User: The target is a type II toxin-antitoxin system RelE/ParE family toxin from the PVC group.

Target sequence: MTRLFLTRRATLDLIEIEDYSTETWGKQTAEAYIGKFETAFGLLRESPDLLRRVPEFSPHLYFYRVGQHWVIACRTDEATFVLTICHGSMDLPSRVAELEPLLMQEVEILASRLRKG

Starting nanobody, numbered sequentially: QVQLQESGGGLVQAGGSLRLSCAASGRTGFINDIGWFRQAPGKEREFVATVDWEDGSTVYADFVKGRFTLSRDNAKNMVYLQMNSLKPEDTAVYYCGALLYLTATYGPSNYDYWGQGTQVTVSS

Predicted starting complex, target first:
Amino acid sequence: MTRLFLTRRATLDLIEIEDYSTETWGKQTAEAYIGKFETAFGLLRESPDLLRRVPEFSPHLYFYRVGQHWVIACRTDEATFVLTICHGSMDLPSRVAELEPLLMQEVEILASRLRKG
Amino acid sequence: QVQLQESGGGLVQAGGSLRLSCAASGRTGFINDIGWFRQAPGKEREFVATVDWEDGSTVYADFVKGRFTLSRDNAKNMVYLQMNSLKPEDTAVYYCGALLYLTATYGPSNYDYWGQGTQVTVSS
């Protein structure tokens, strides 16, 4: 079983998604929607091969669809890291190119910490 | 949303013991760590100990090494801080906090959800 961790960025993205959904569709709908991510992370921890590469976006990143959003992750020997969560209408190639260097740098630090621990 | 509730605080004489509890509810599947912090009047909130929600591994601040033991009960979504050999300088409000992501540091700014706190007073 592979450990699955969120980065700070991914947690902030979930908060923003919940806030938007609450404002737009109400608290109960937002809670149900965020629950889909909780379920998805459980599934990805059990079955990390559900994550799919999309080489045209990145040779290093993995993707998984949850509702109207993409969960964007990377995999290391130590764990699966959820890097960010992007709405499906977003220009993913541009967003990935902007964020990937910083997110992969953070993952290197976090993965190193797991090796020490 | 994650909700946290502390209990078990009180007044104890120096050298005594207390066991603090933190009950977690809500979206507990997002929790990475549950940590304990404390804050004395006029001081900054300081890290005490944290436990990994999945594997139970623990990290302790140097000042509590050997005196405090952190444990969890996954079936009950509970975290316990056993505090032994208490000293007057341990007097503070103790808070549990939930950390939802992996981080290199355990500063209070990394924790997004907090309980209301429980008072621990150690008298001479």
């Amino acid at each position: 079983m592979t450990r699955l961790f969120l980065t700070r960025r991914a947690t902030l993205d979930l908060i923003e998604i919940e806030d938007y959904s609450t404002e737009t569709w109400g608290k109960q709908t937002a809670e149900a929607y965020i629950g889909k991510f909780e379920t998805a992370f459980g599934l990805l921890r059990e079955s990390p091969d559900l994550l799919r590469r999309v080489p045209e976006f990145s040779p290093h990143l993995y993707f998984y669809r949850v509702g109207q959003h993409w969960v964007i992750a990377c995999r290391t020997d130590e764990a699966t890291f959820v890097l960010t969560i992007c709405h499906g209408s977003m220009d993913l190639p541009s967003r990935v190119a902007e964020l990937e260097p910083l997110l992969m740098q953070e993952v290197e630090i976090l993965a190193s910490r797991l090796r020490k621990g | 949303q994650v909700q946290l509730q502390e209990s078990g605080g009180g007044l104890v004489q120096a050298g005594g013991s207390l066991r603090l509890s933190c009950a977690a509810s809500g979206r507990t599947g997002f929790i990475n760590d549950i940590g304990w912090f404390r804050q004395a009047p006029g001081k900054e909130r300081e890290f005490v100990a944290t436990v990994d929600w999945e594997d139970g591994s623990t990290v302790y601040a140097d000042f509590v090494k050997g005196r405090f033991t952190l444990s969890r009960d996954n079936a009950k979504n509970m975290v316990y801080l056993q505090m032994n050999s208490l000293k007057p300088e341990d007097t503070a409000v103790y808070y549990c906090g939930a950390l939802l992501y992996l981080t290199a540091t355990y500063g209070p700014s990394n924790y997004d959800y907090w309980g209301q706190g429980t008072q621990v007073t150690v008298s001479s």

Advisor: Every structure and outcome here is a computed prediction, with no experimental confirmation.

User: Which way does L102Y shift affinity?

Advisor: Downward; affinity likely drops. In CDR3, Leu102 nestles among the target's Phe5, Phe81, Leu110 and Leu114. Tyrosine adds hydrogen bonds to the target backbone but loses Phe81, and neighboring Thr103 loses its bond to target Arg113. This greasy patch seems to suit leucine better, so the start remains the reference.

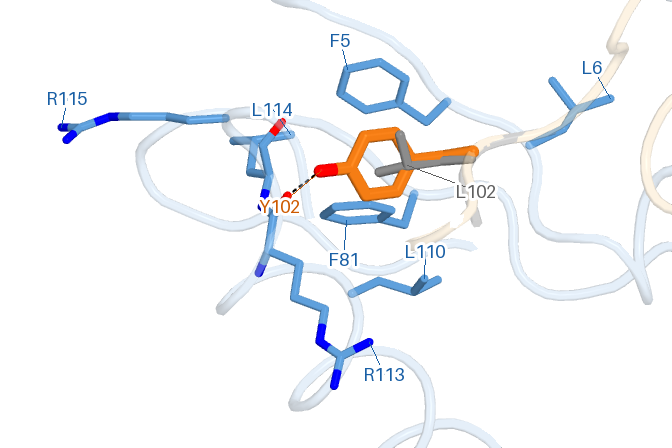
L102Y near target Phe5, Phe81, Leu110 and Leu114, with the old side chain gray, the new one orange and target residues blue. The close-ups each come from a single predicted structure, whose polar contacts are dashed; some don't hold up in repeat predictions, and the text doesn't count them.

User: Would swapping the reference for I34M/Y106R/N110D improve our hit?

Advisor: No, it is a large predicted setback, with no reliable binding arrangement. Binder Ile34 has no steady contact and Asn110 only grazes target Arg8, while Tyr106 lies against and hydrogen-bonds to target Arg113. Arginine there might be repelled, but no edit is isolated.

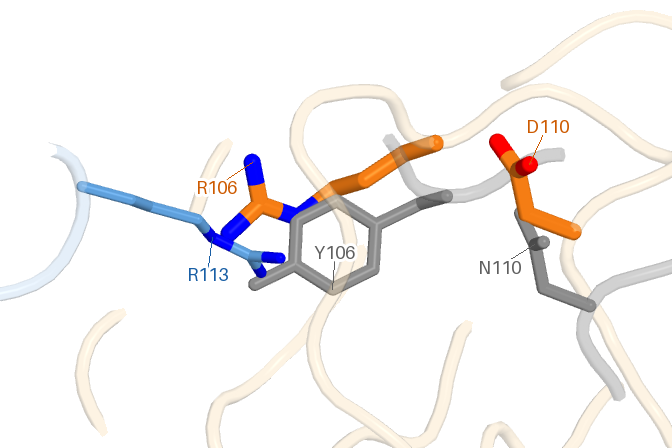
Y106R and N110D, with target Arg113.

User: What does N32W/L102N/A104I do to affinity?

Advisor: It sharply reduces predicted affinity, leaving the docking uncertain. In the reference, CDR1's Asn32 rests on target Phe5, Leu102 occupies the greasy patch, and Ala104 skims the target's final helix. Added bulk or lost hydrophobic contact could be responsible.

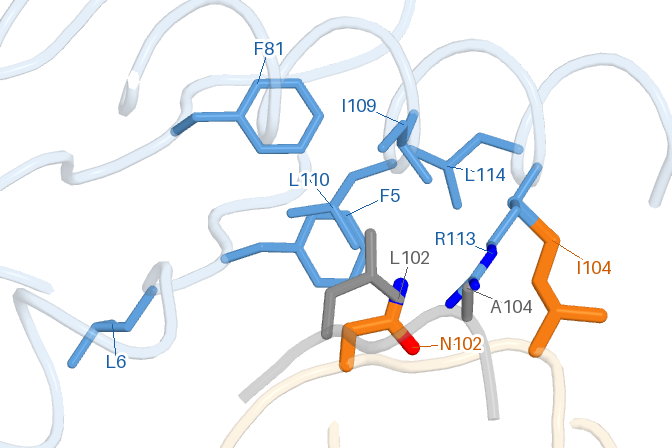
L102N and A104I near target Phe5, Phe81, Leu110 and Arg113.

User: Would T103W be a gain or a loss?

Advisor: A large predicted loss, with no dependable placement of the binder. Thr103 hydrogen-bonds to target Arg113 through its backbone, and a bulky indole may disturb that stretch of CDR3.

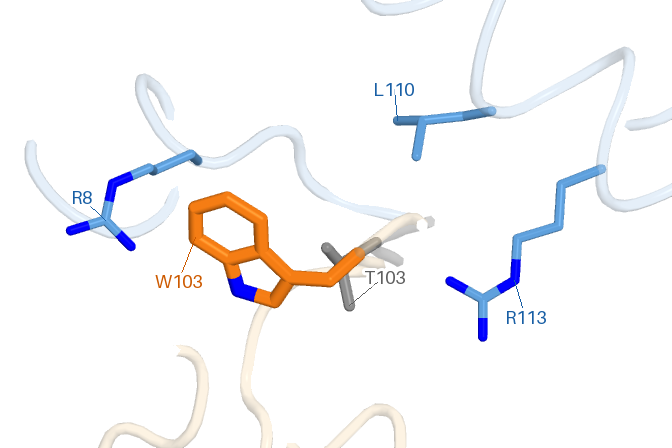
T103W near target Arg8, Leu110 and Arg113.

User: Is T103R tolerated without loss of affinity?

Advisor: No, predicted affinity falls steeply, and the docking is again uncertain. Nearby target arginines could repel it, but since neutral tryptophan also fares badly, size or loop shape is the likelier shared cause.

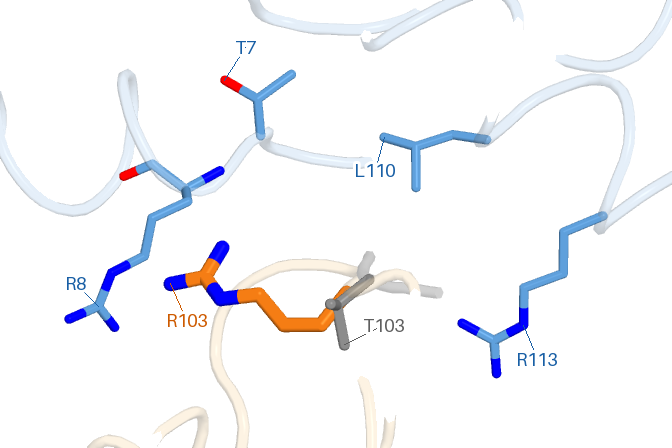
T103R laid onto the earlier design's pose, near target Arg8, Leu110 and Arg113.

User: In which direction does N110A move affinity?

Advisor: Downward, by prediction. Asparagine and alanine both just brush target Arg8 from CDR3, so the contacts don't explain it. The reference is still the start.

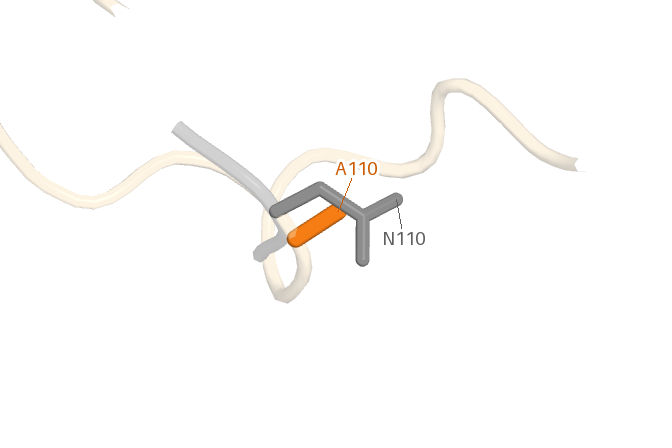
N110A, with no target residue close enough to draw.

User: Would the F30L variant improve on the reference?

Advisor: Yes, it is a predicted improvement and becomes the reference. CDR1's Phe30 lies along a target helix, against Ile34, Phe37, Glu38 and Phe41. Leucine keeps only Glu38 and Phe41, while binder Arg27 shifts from Ile34 to Gly35. The smaller hydrophobe may settle more easily, though the contacts give no clear reason.

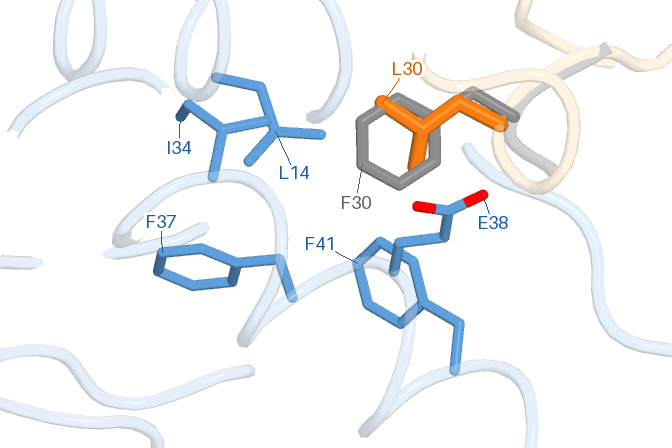
F30L near target Ile34, Phe37, Glu38 and Phe41.

User: How does T28I affect affinity?

Advisor: It leaves predicted affinity about the same. Either side chain only grazes target Glu38 from CDR1. Binder Arg27 regains target Ile34, but the edit is not kept.

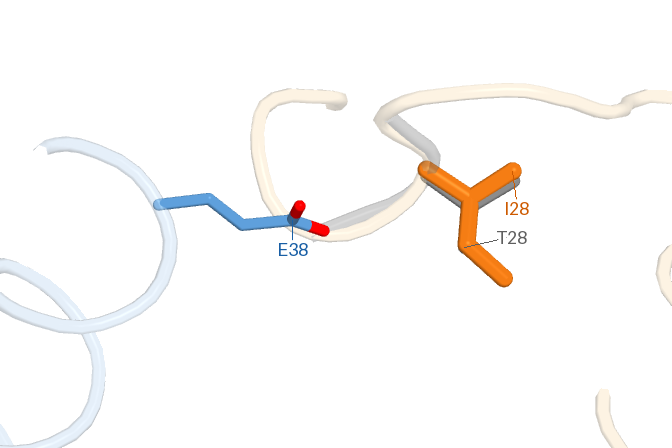
T28I beside target Glu38.

User: Is L102N alone a gain or a loss?

Advisor: A large predicted loss, with no trustworthy docking. Polar asparagine presumably cannot replace leucine against target Phe5, Phe81, Leu110 and Leu114. This edit may be enough to explain the earlier N32W/L102N/A104I result.

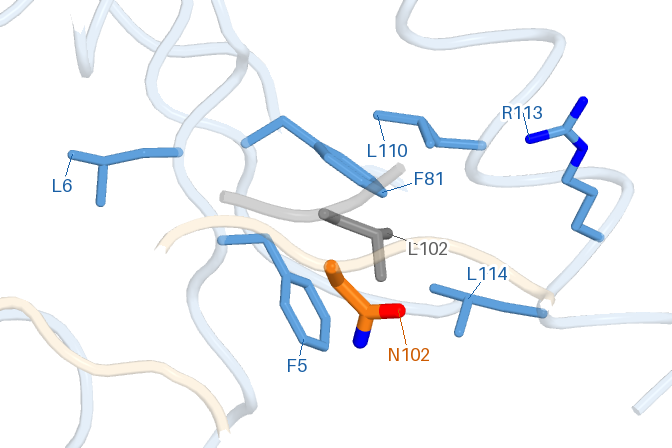
L102N near target Phe5, Phe81, Leu110 and Leu114.

User: Is D52Y tolerated?

Advisor: No, predicted affinity is lost. CDR2's Asp52 forms a salt bridge with target Arg3. Tyrosine trades it for contact with target Phe5 and a hydrogen bond to Arg113. Elsewhere, binder Arg27 and Glu54 gain salt bridges, while Gln1 and Arg27 lose hydrogen bonds. The original charge pair seems worth more, and Asp52 stays.

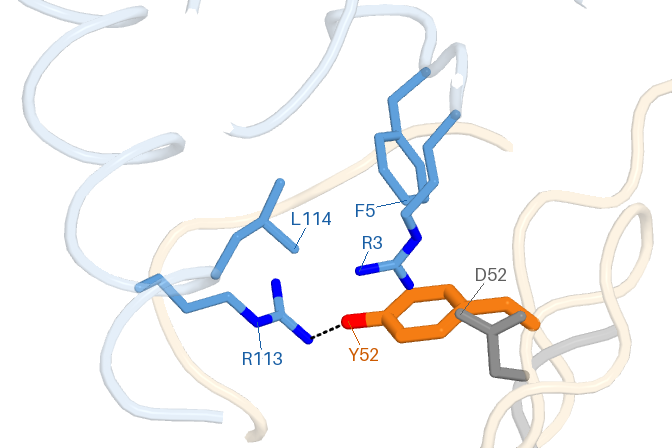
D52Y near target Arg3, Phe5 and Arg113.

User: Which way does L30F/D112L/Y113R shift affinity?

Advisor: Upward; affinity likely rises, and this becomes the reference. Restored Phe30 regains target Ile34 and Phe37 and reaches Leu14. In CDR3, Asp112 presses against target Ile15, whereas Leu112 lightly touches Thr11, Leu12 and Ile15. Binder position 113 grazes Ile15 either way. Removing an acid from a hydrophobic surface may help, but no edit can take the credit, particularly as leucine beat phenylalanine at 30 earlier.

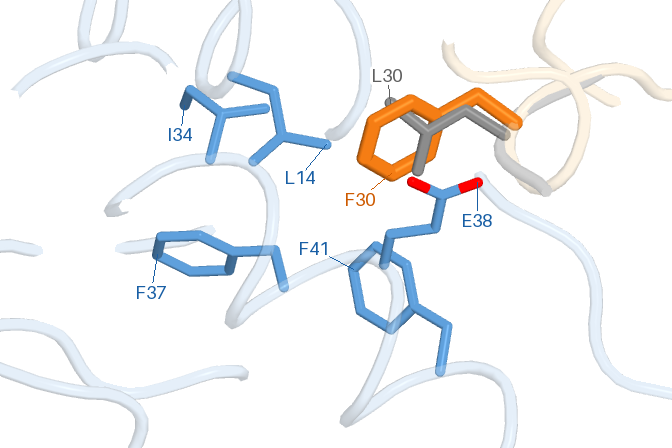
L30F near target Leu14, Ile34, Phe37, Glu38 and Phe41.

User: Would switching to E54A/L100N/R113F improve our hit?

Advisor: No, it is a major predicted setback. Ala54 loses the glutamate's salt bridge to target Arg3. Asn100, in CDR3, keeps the backbone hydrogen bond to target Thr11 but loses leucine's snug contact. Binder Phe113 gains contact with target Ile15, which apparently cannot compensate. The individual effects are unresolved.

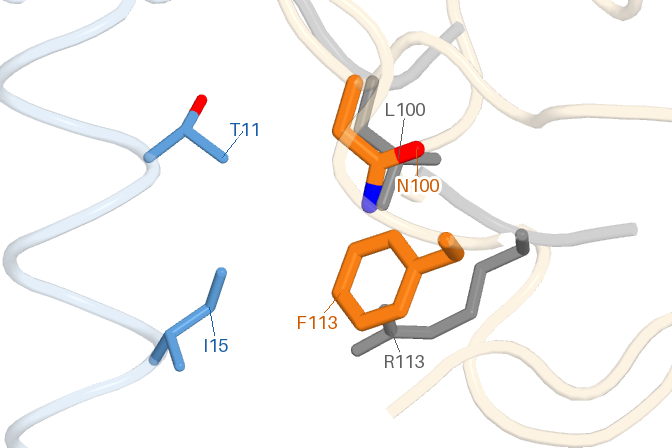
L100N and R113F near target Thr11 and Ile15.

User: What does G29S do to affinity?

Advisor: It raises predicted affinity and is carried into the reference. CDR1's Gly29 offers target Glu38 only a backbone hydrogen bond. Serine both hydrogen-bonds to it and rests against it, though Phe30 loses target Leu14. A small hydroxyl side chain plausibly suits the carboxylate.

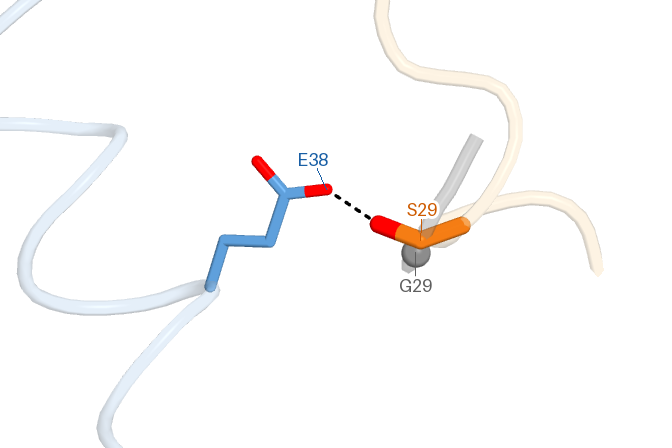
G29S beside target Glu38.

User: Would L100I be a gain or a loss?

Advisor: A large predicted loss. Isoleucine keeps both the backbone bond and the side-chain contact with target Thr11, while binder Phe30 trades target Ile34 for Leu14. That hardly explains the size of the drop; branching near the backbone may strain CDR3.

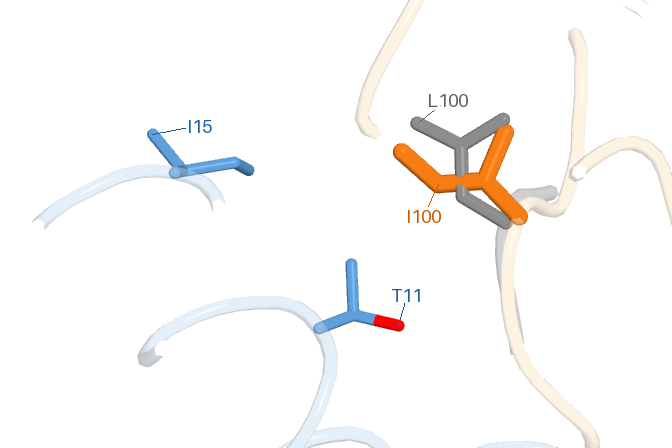
L100I near target Thr11 and Ile15.

User: Is N32V/L100G/N110D tolerated?

Advisor: No, predicted affinity drops sharply. Val32 sits more closely against target Phe5 than asparagine, but Gly100 loses leucine's hydrogen bond and close contact with Thr11. Binder position 110 has no steady contact either way, and Ser29 and Phe30 loosen their hold on the helix. Losing Leu100 is a plausible cause, though not isolated here.

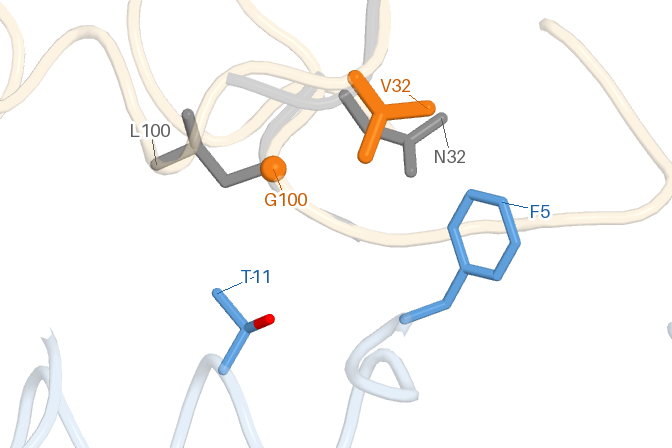
L100G and N32V near target Phe5 and Thr11.

User: Which design is best overall?

Advisor: The reference from the G29S step, which differs from the start by G29S/D112L/Y113R. It is predicted to bind far better, with a confidently modelled interface.

Final sequence: QVQLQESGGGLVQAGGSLRLSCAASGRTSFINDIGWFRQAPGKEREFVATVDWEDGSTVYADFVKGRFTLSRDNAKNMVYLQMNSLKPEDTAVYYCGALLYLTATYGPSNYLRWGQGTQVTVSS

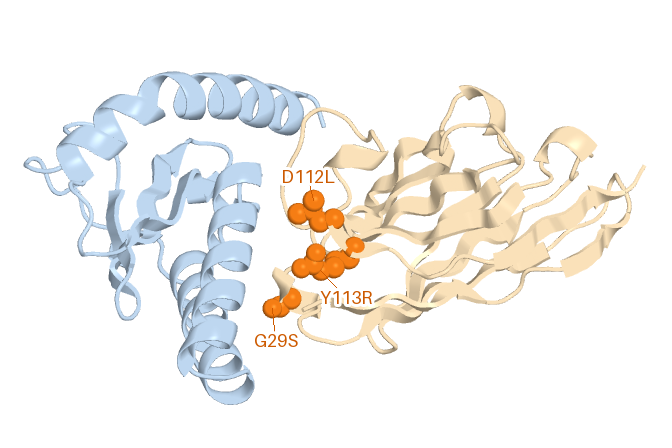
The final complex, with the target pale blue, the binder pale orange and side chains that differ from the start as orange spheres.

User: What does this target want from a binder?

Advisor: In CDR3, the predictions favor Leu100 against target Thr11, and Leu102 against Phe5, Leu110 and Leu114, pairing its backbone with Leu6. Between them, Tyr101 covers the target from Leu6 to Arg8 and at Thr11, though it is never varied. Binder Leu112 and Arg113 are supported only as part of a combined change.

In CDR2, they favor acidic Asp52, Glu54 and Asp55 around target Arg3. In CDR1, they favor Arg27 and Ser29 engaging target Glu38, with a hydrophobe at 30, phenylalanine or leucine, against Phe41.

They disfavor replacing either Leu100 or Leu102, even conservatively at 100, as well as large side chains at 103, alanine at 110 and giving up the salt bridges to target Arg3.